Researcher: The target is a MarR-family DNA-binding transcriptional regulator from the Bacteroidota/Chlorobiota group.

Target sequence: MSQYKELGSFIDRTYKVVRQDLINRFKNAGVDITPEQWVILNKLSEKDMFQTDLASMSFRDKPTVSRIVDLLVKKNLVERIRDKLDGRKYHVKITPKGNNVIRKATPAVEASRKLGWTNLSDQEYETLIATLDKIFTNYSERDS

Starting minibinder: GAEQEVLDIMADAYEEFEDAEGDYAEQVTILEKAMLSVAAITEDAKDEAEEKGDEDLEALYEKLKALEDSFFDEQQKLIKAAQ

Predicted structure:
């Protein structure tokens, strides 16, 4: 019972230090984006996407994703392109500058992940991810 | 109103950024959080101006957008200087 009331705090403090580590590694690598911007930019380095699809794939709400895309456009890392069939929809495309940022960021992300895996077995990691997925699903599907 | 709210967010962010000197990750976090808050206000103003077609609301949106763009430019300078 008491362990359940601490769950949110443990998740929050863990993500906070993971995020702080990545921000500092980006600084040292000359990567001028935040972890939140990196998540979106990295998805776009794999393929062009509708802006609405970015929300579902990034685990963020649509207004927040829209604002992050705005910041990436201002940095010239992505472009918004109106859909030819529906001018209210946007495709988002990474630019050559955006791809260069991803290339610089990738070793920093890998190093941060390696730090986070210190003293964890593959089984511990897989169990953690599966458990977090179950918890996410319990909260996300309660309205459906 | 919304213009003063944006100005207050910006002023608070600059103060918090200076107070966090020596903690680069916290400085970046402060600025990104403030930037997203300002962007939310300008987006709401844009939507309302488009919905109602009110000339005063359109003028407000333009003022807010100018503040947002200025804040973004200043944020980039501050981050670069903190590196």
């Amino acid at each position: 019972m008491s362990q359940y009331k601490e769950l949110g705090s443990f998740i929050d403090r863990t993500y906070k230090v993971v995020r702080q580590d990545l921000i500092n590694r980006f600084k040292n690598a000359g990567v001028d984006i935040t972890p939140e911007q990196w998540v979106i930019l990295n998805k776009l380095s794999e393929k062009d996407m509708f802006q609405t699809d970015l929300a579902s794939m990034s685990f963020r709400d649509k207004p927040t994703v829209s604002r992050i895309v705005d910041l990436l456009v201002k940095k010239n890392l992505v472009e918004r392109i109106r859909d030819k069939l529906d001018g209210r929809k946007y495709h988002v495309k990474i630019t050559p500058k955006g791809n260069n940022v991803i290339r610089k960021a990738t070793p920093a992300v890998e190093a941060s992940r390696k730090l986070g895996w210190t003293n964890l077995s593959d089984q511990e990691y897989e169990t953690l991810i599966a458990t977090l997925d179950k918890i996410f699903t319990n909260y996300s599907e309660r309205d459906s | 109103g919304a213009e003063q709210e944006v100005l207050d967010i910006m002023a608070d962010a600059y103060e918090e950024f200076e107070d966090a000197e020596g903690d680069y990750a916290e400085q970046v976090t402060i600025l990104e959080k403030a930037m997203l808050s300002v962007a939310a206000i300008t987006e709401d103003a844009k939507d309302e101006a488009e919905e109602k077609g009110d000339e005063d609301l359109e003028a407000l949106y333009e003022k807010l957008k100018a503040l947002e763009d200025s804040f973004f430019d200043e944020q980039q300078k501050l981050i670069k200087a903190a590196q």

All structures and binding effects discussed here are computed predictions, not measurements.

Is the A25V, D69I variant better, worse or the same for binding, compared with the starting design?

Modeller: Far worse, as predicted. Binder Ala25 originally nestles against target Gln20 and Ile23, while binder Asp69 forms a salt bridge with target Lys74. The variant cannot be placed reliably, perhaps because valine crowds its neighbours or isoleucine forfeits that bridge. The starting design remains the incumbent.

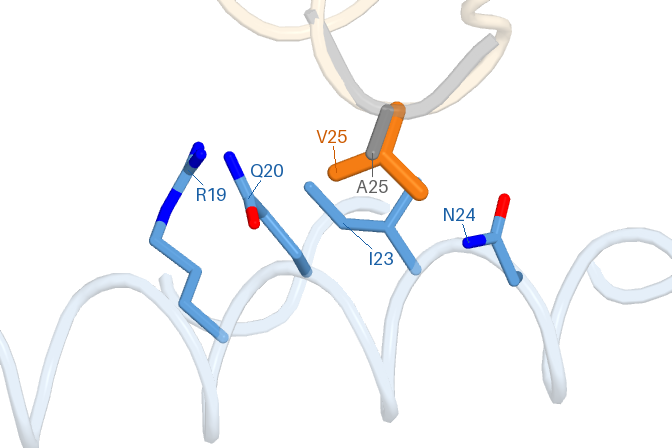
A25V is overlaid on the incumbent's pose, with the old side chain gray, the new one orange and target residues, including Gln20 and Ile23, blue. Here and below, any dashes link polar atoms that lie close in one sampled model; the discussion ignores those that don't recur across predictions.

Researcher: Would swapping the incumbent for Y24W, L36Q, D69Y improve our hit?

Modeller: No, a large predicted setback. Binder Tyr24 rests against target Ile23 and Lys27, and binder Leu36 against target Arg67. The new arrangement is uncertain, but glutamine may suit arginine's hydrocarbon stem less well, and tyrosine cannot replace Asp69's charge.

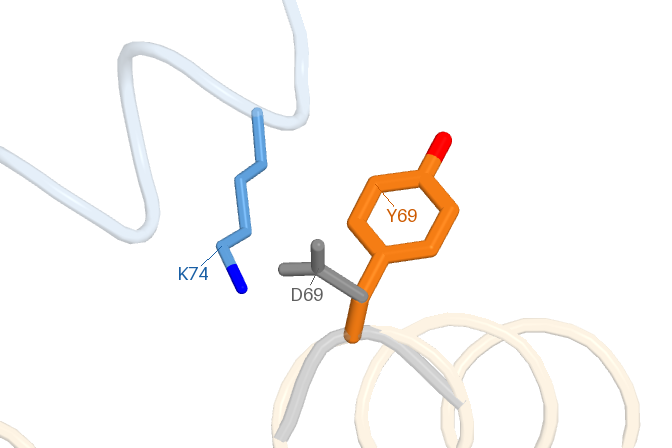
D69Y is overlaid on the incumbent's pose beside target Lys74.

Researcher: Does Y24H, F72H weaken or strengthen the association?

Modeller: It is predicted to weaken it greatly. Binder Phe72 covers target Leu71, Lys74 and Lys75. Both it and Tyr24 become smaller, more polar rings, which may cover nonpolar surfaces poorly. No dependable binding mode emerges.

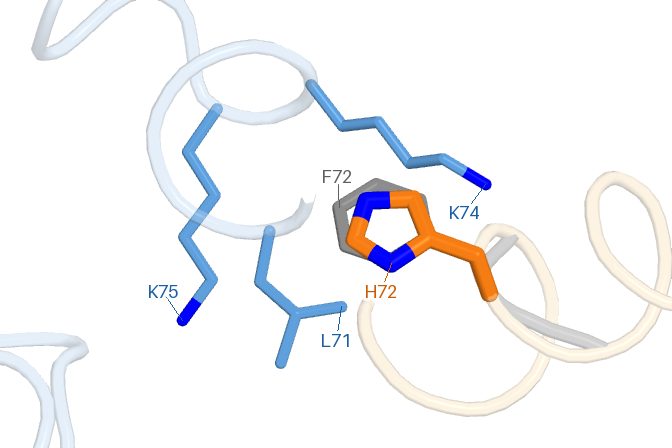
F72H is overlaid on the incumbent's pose near target Leu71, Lys74 and Lys75.

Researcher: Is A25G, F72Q better, worse or the same?

Modeller: Far worse in the prediction, with the binder's placement unresolved. Glycine removes the methyl facing target Gln20 and Ile23 and may loosen the binder's second helix. Glutamine removes the ring over target Leu71. Either could be responsible.

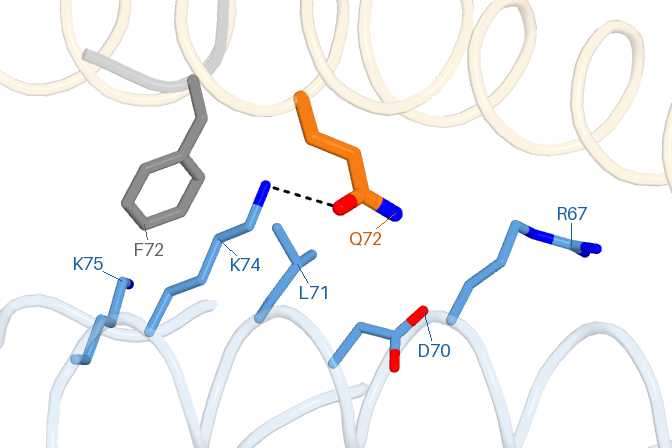
F72Q is shown with target Leu71, Lys74 and Lys75.

Researcher: Would adopting Y24W, A82W be an improvement?

Modeller: No, a large computed setback. Binder Ala82 only grazes target Lys27, which binder Tyr24 also contacts. Two tryptophans might crowd that spot, though the modelled complex is too uncertain to tell.

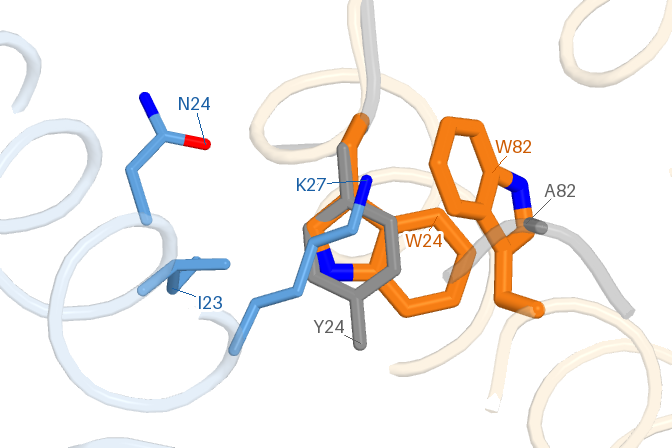
Y24W and A82W are shown with target Ile23, Asn24 and Lys27.

Researcher: Does A25I, V28I, D69Q weaken or strengthen binding?

Modeller: It sharply weakens predicted binding and leaves no trustworthy pose. Binder Ala25 and Val28 both meet target Ile23, so enlarging them may spoil a close fit. Glutamine also lacks the charge that pairs with target Lys74.

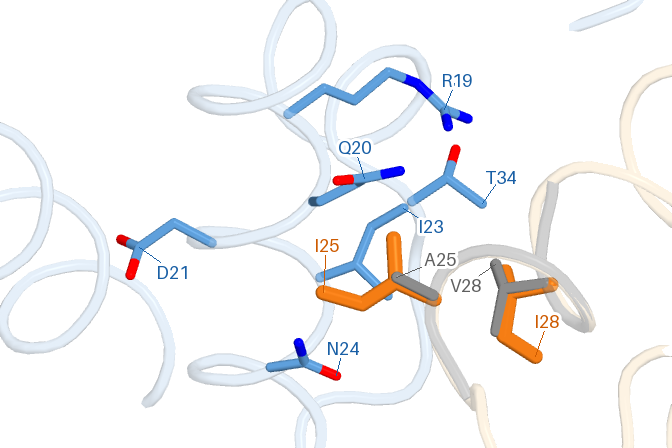
A25I and V28I are overlaid on the incumbent's pose near target Arg19, Gln20 and Ile23.

Researcher: Is Y24R, A25M, D69W better, worse or the same?

Modeller: Far worse, by prediction. The new contacts are unclear, but arginine could repel target Lys27, methionine may overfill the space by target Gln20 and Ile23, and tryptophan gives up the Lys74 salt bridge.

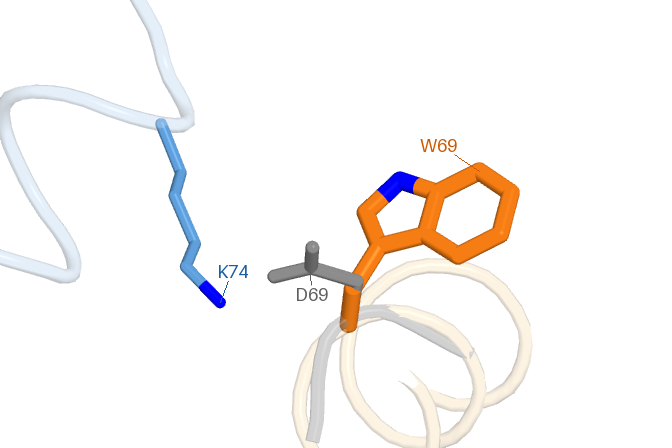
D69W is overlaid on the incumbent's pose beside target Lys74.

Researcher: Would replacing the incumbent with E32L, L36M, K65Y help?

Modeller: No, a large modelled setback. Binder Glu32 pairs with target Arg19 and hydrogen-bonds to target Thr34; leucine can do neither. Methionine alters the surface facing target Arg67, and tyrosine removes a positive charge near target Lys74. Any relief from repulsion seems insufficient, since the binder finds no convincing position.

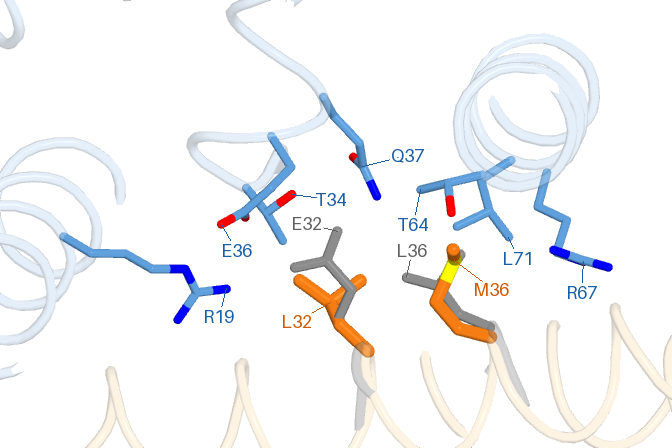
L36M and E32L are overlaid on the incumbent's pose near target Arg19, Thr34 and Arg67.

Researcher: Does A34G, A39L, A66K weaken or strengthen the association?

Modeller: It strengthens it in the prediction, and this variant becomes the incumbent. Binder Ala39 touches target Arg67, whereas leucine also reaches target Asp70 and Leu71. Binder Glu32 gains a hydrogen bond to target Gln37. Binder positions 34 and 66 make no lasting target contact before or after, so leucine filling spare room is the likeliest explanation, though its effect is not isolated.

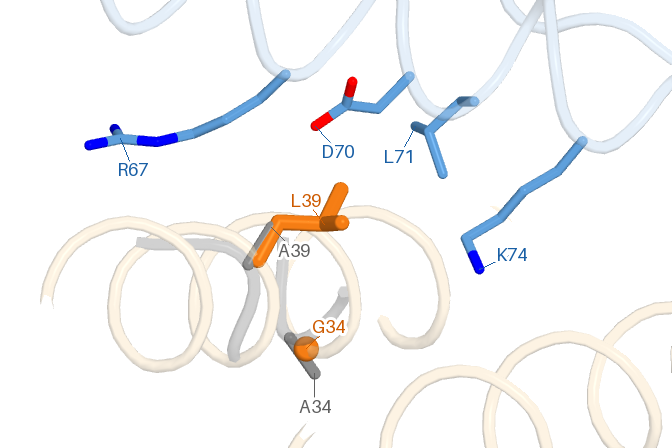
A39L and A34G are shown with target Arg67, Asp70 and Leu71.

Researcher: Is adding A40Q, E43Q better, worse or the same?

Modeller: Better, as computed, and both substitutions carry forward. Binder Gln40 keeps alanine's contact with target Arg67 and adds a hydrogen bond to it. Binder Gln43 lies against that arginine, replacing glutamate's salt bridge. Binder Leu36 also picks up target Ile68, and binder Phe72 regains target Leu71. A closer fit may outweigh the lost charge pair, but neither substitution can be credited alone.

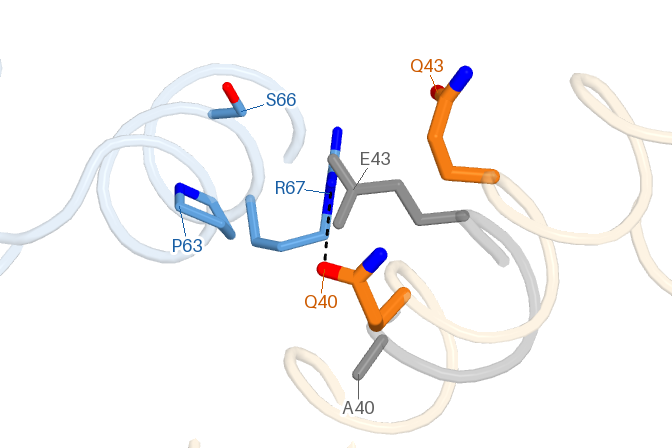
E43Q and A40Q are shown with target Pro63, Ser66 and Arg67.

Researcher: Would swapping this incumbent for E32T, Q43Y improve our hit?

Modeller: No, a large predicted setback, without a settled pose. Threonine is neutral and probably too short to reproduce binder Glu32's links to target Arg19, Thr34 and Gln37. Tyrosine may also fit less well than glutamine beside target Arg67.

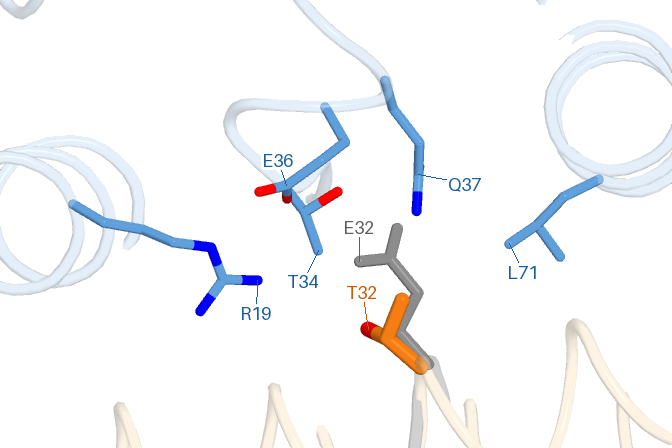
E32T is overlaid on the incumbent's pose near target Arg19, Thr34 and Gln37.

Researcher: Does E32L, L39F, Q83E weaken or strengthen binding?

Modeller: It is expected to weaken it greatly. Binder Glu32's polar links are sacrificed again, and phenylalanine may be too bulky by target Arg67 and Asp70. Binder Gln83 touches target Lys27, where glutamate could add attraction, but the geometry is too doubtful to say.

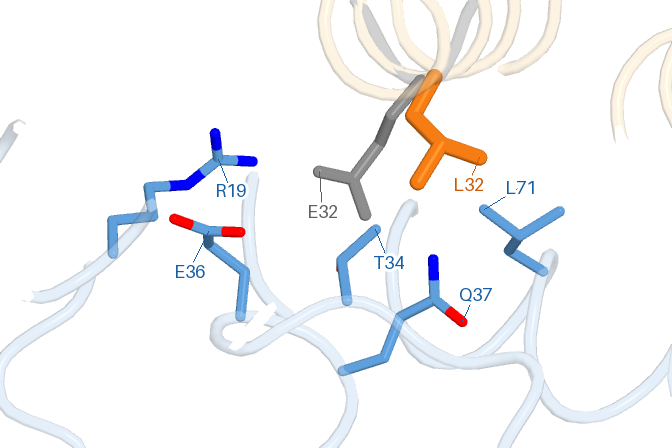
E32L is overlaid on the incumbent's pose near target Arg19, Thr34 and Gln37.

Researcher: Is M35F, Q40D, E68W better, worse or the same?

Modeller: Far worse, as modelled, with no reliable docking. A rigid ring replaces flexible binder Met35 against target Leu71, and aspartate shortens the reach toward target Arg67. Binder Glu68 also surrenders its salt bridge to target Lys74. Any of these could contribute.

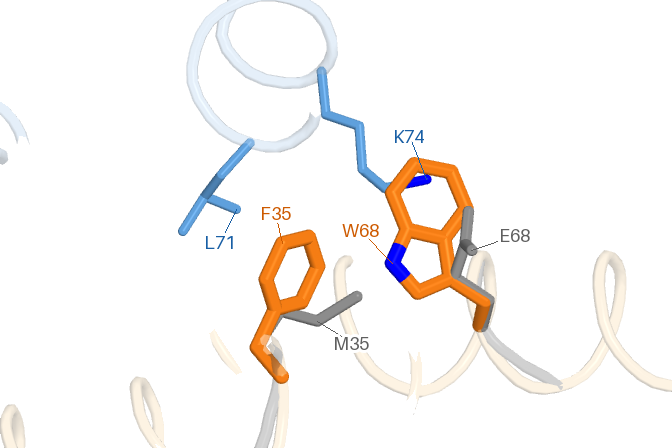
M35F and E68W are overlaid on the incumbent's pose near target Leu71 and Lys74.

Researcher: Would moving to I30A, L36E, Q76E be an improvement?

Modeller: No, a large predicted setback. Binder Leu36 lies against target Arg67 and Ile68, whereas glutamate only brushes Arg67. Binder Gln76 hydrogen-bonds to target Asp32; glutamate puts like charges together there, although it pairs with target Lys75. Binder position 30 stays off the interface. Binder Thr29, Glu32 and Gln40 also lose some contact, suggesting wider loosening.

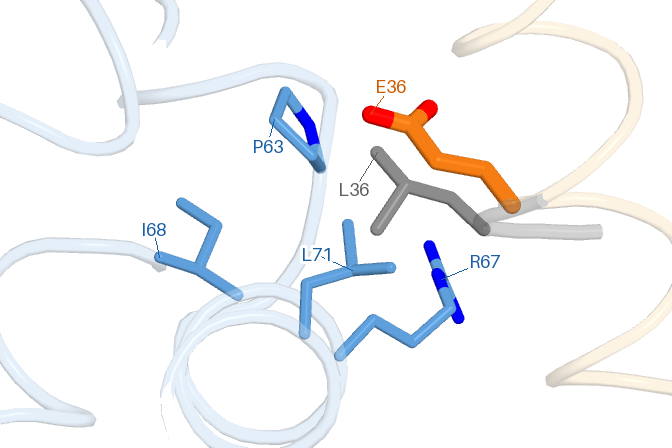
L36E is shown with target Arg67, Ile68 and Leu71.

Researcher: Does E68Y, Q76S weaken or strengthen the association?

Modeller: It greatly weakens the computed association. Tyrosine touches target Lys74 but cannot keep the salt bridge, and serine loses the hydrogen bond to target Asp32. Binder Leu36 and Gln43 slip from target Ile68 and Arg67, respectively. Aromatic contact apparently cannot repay those losses.

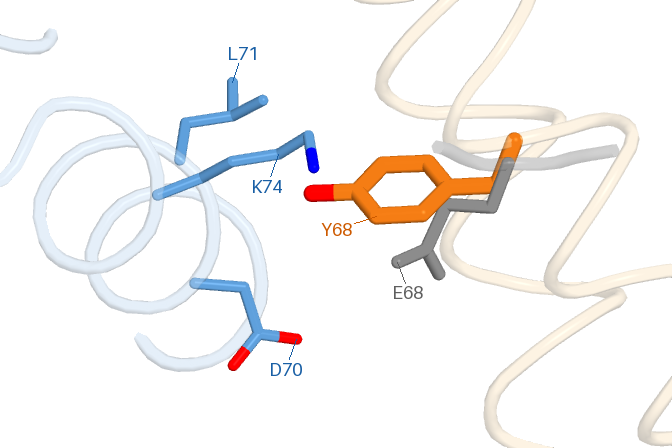
E68Y is shown with target Asp70, Leu71 and Lys74.

Researcher: Is A2L, Q40A, Q76E better, worse or the same?

Modeller: Worse, by prediction. Binder position 2 never steadily meets the target. Binder Ala40 still touches target Arg67 but loses the hydrogen bond, and binder Gln43 loses its contact there. Binder Glu76 again trades its bond with target Asp32 for likely repulsion and a salt bridge to target Lys75. The lost hydrogen bonds may explain the decline.

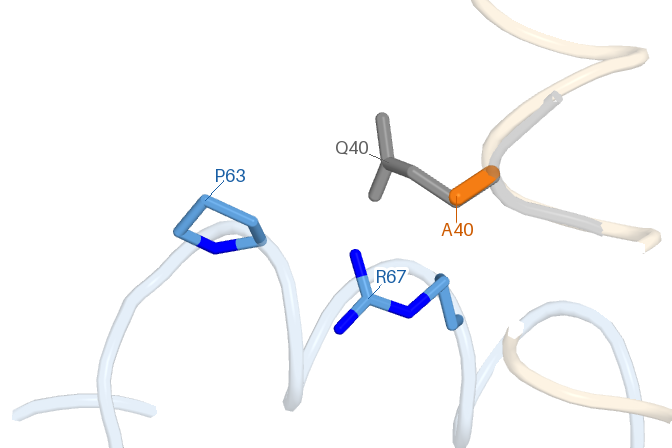
Q40A is shown with target Pro63 and Arg67.

Researcher: Which design is best overall?

Modeller: The incumbent carrying A34G, A39L, A40Q, E43Q and A66K. Its predicted binding is far better than the starting design's, and its interface is confidently modelled.

Final sequence: GAEQEVLDIMADAYEEFEDAEGDYAEQVTILEKGMLSVLQITQDAKDEAEEKGDEDLEALYEKLKKLEDSFFDEQQKLIKAAQ

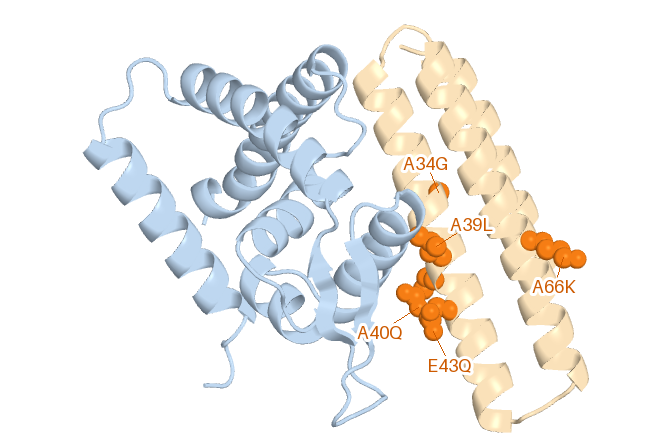
The final complex shows the target in pale blue, the binder in pale orange and side chains differing from the start as orange spheres.

Researcher: What does this target want from a binder?

Modeller: Along the binder's second helix, the predictions favor aromatic Tyr24 and compact Ala25 and Val28 around target Ile23, with polar Thr29 and acidic Glu32 engaging target Arg19. They favor aliphatic Met35, Leu36 and Leu39 over the target's Arg67, Ile68 and Leu71 patch, and glutamines at 40 and 43 beside Arg67. On the third helix, they favor acidic Glu68 and Asp69 by target Lys74, aromatic Phe72 over target Leu71, and neutral Gln76 bonding to target Asp32.

They disfavor variants that remove those acids, enlarge the residues around target Ile23, or make binder positions 36 or 72 polar. Every variant combines substitutions, so each single-position preference remains an inference.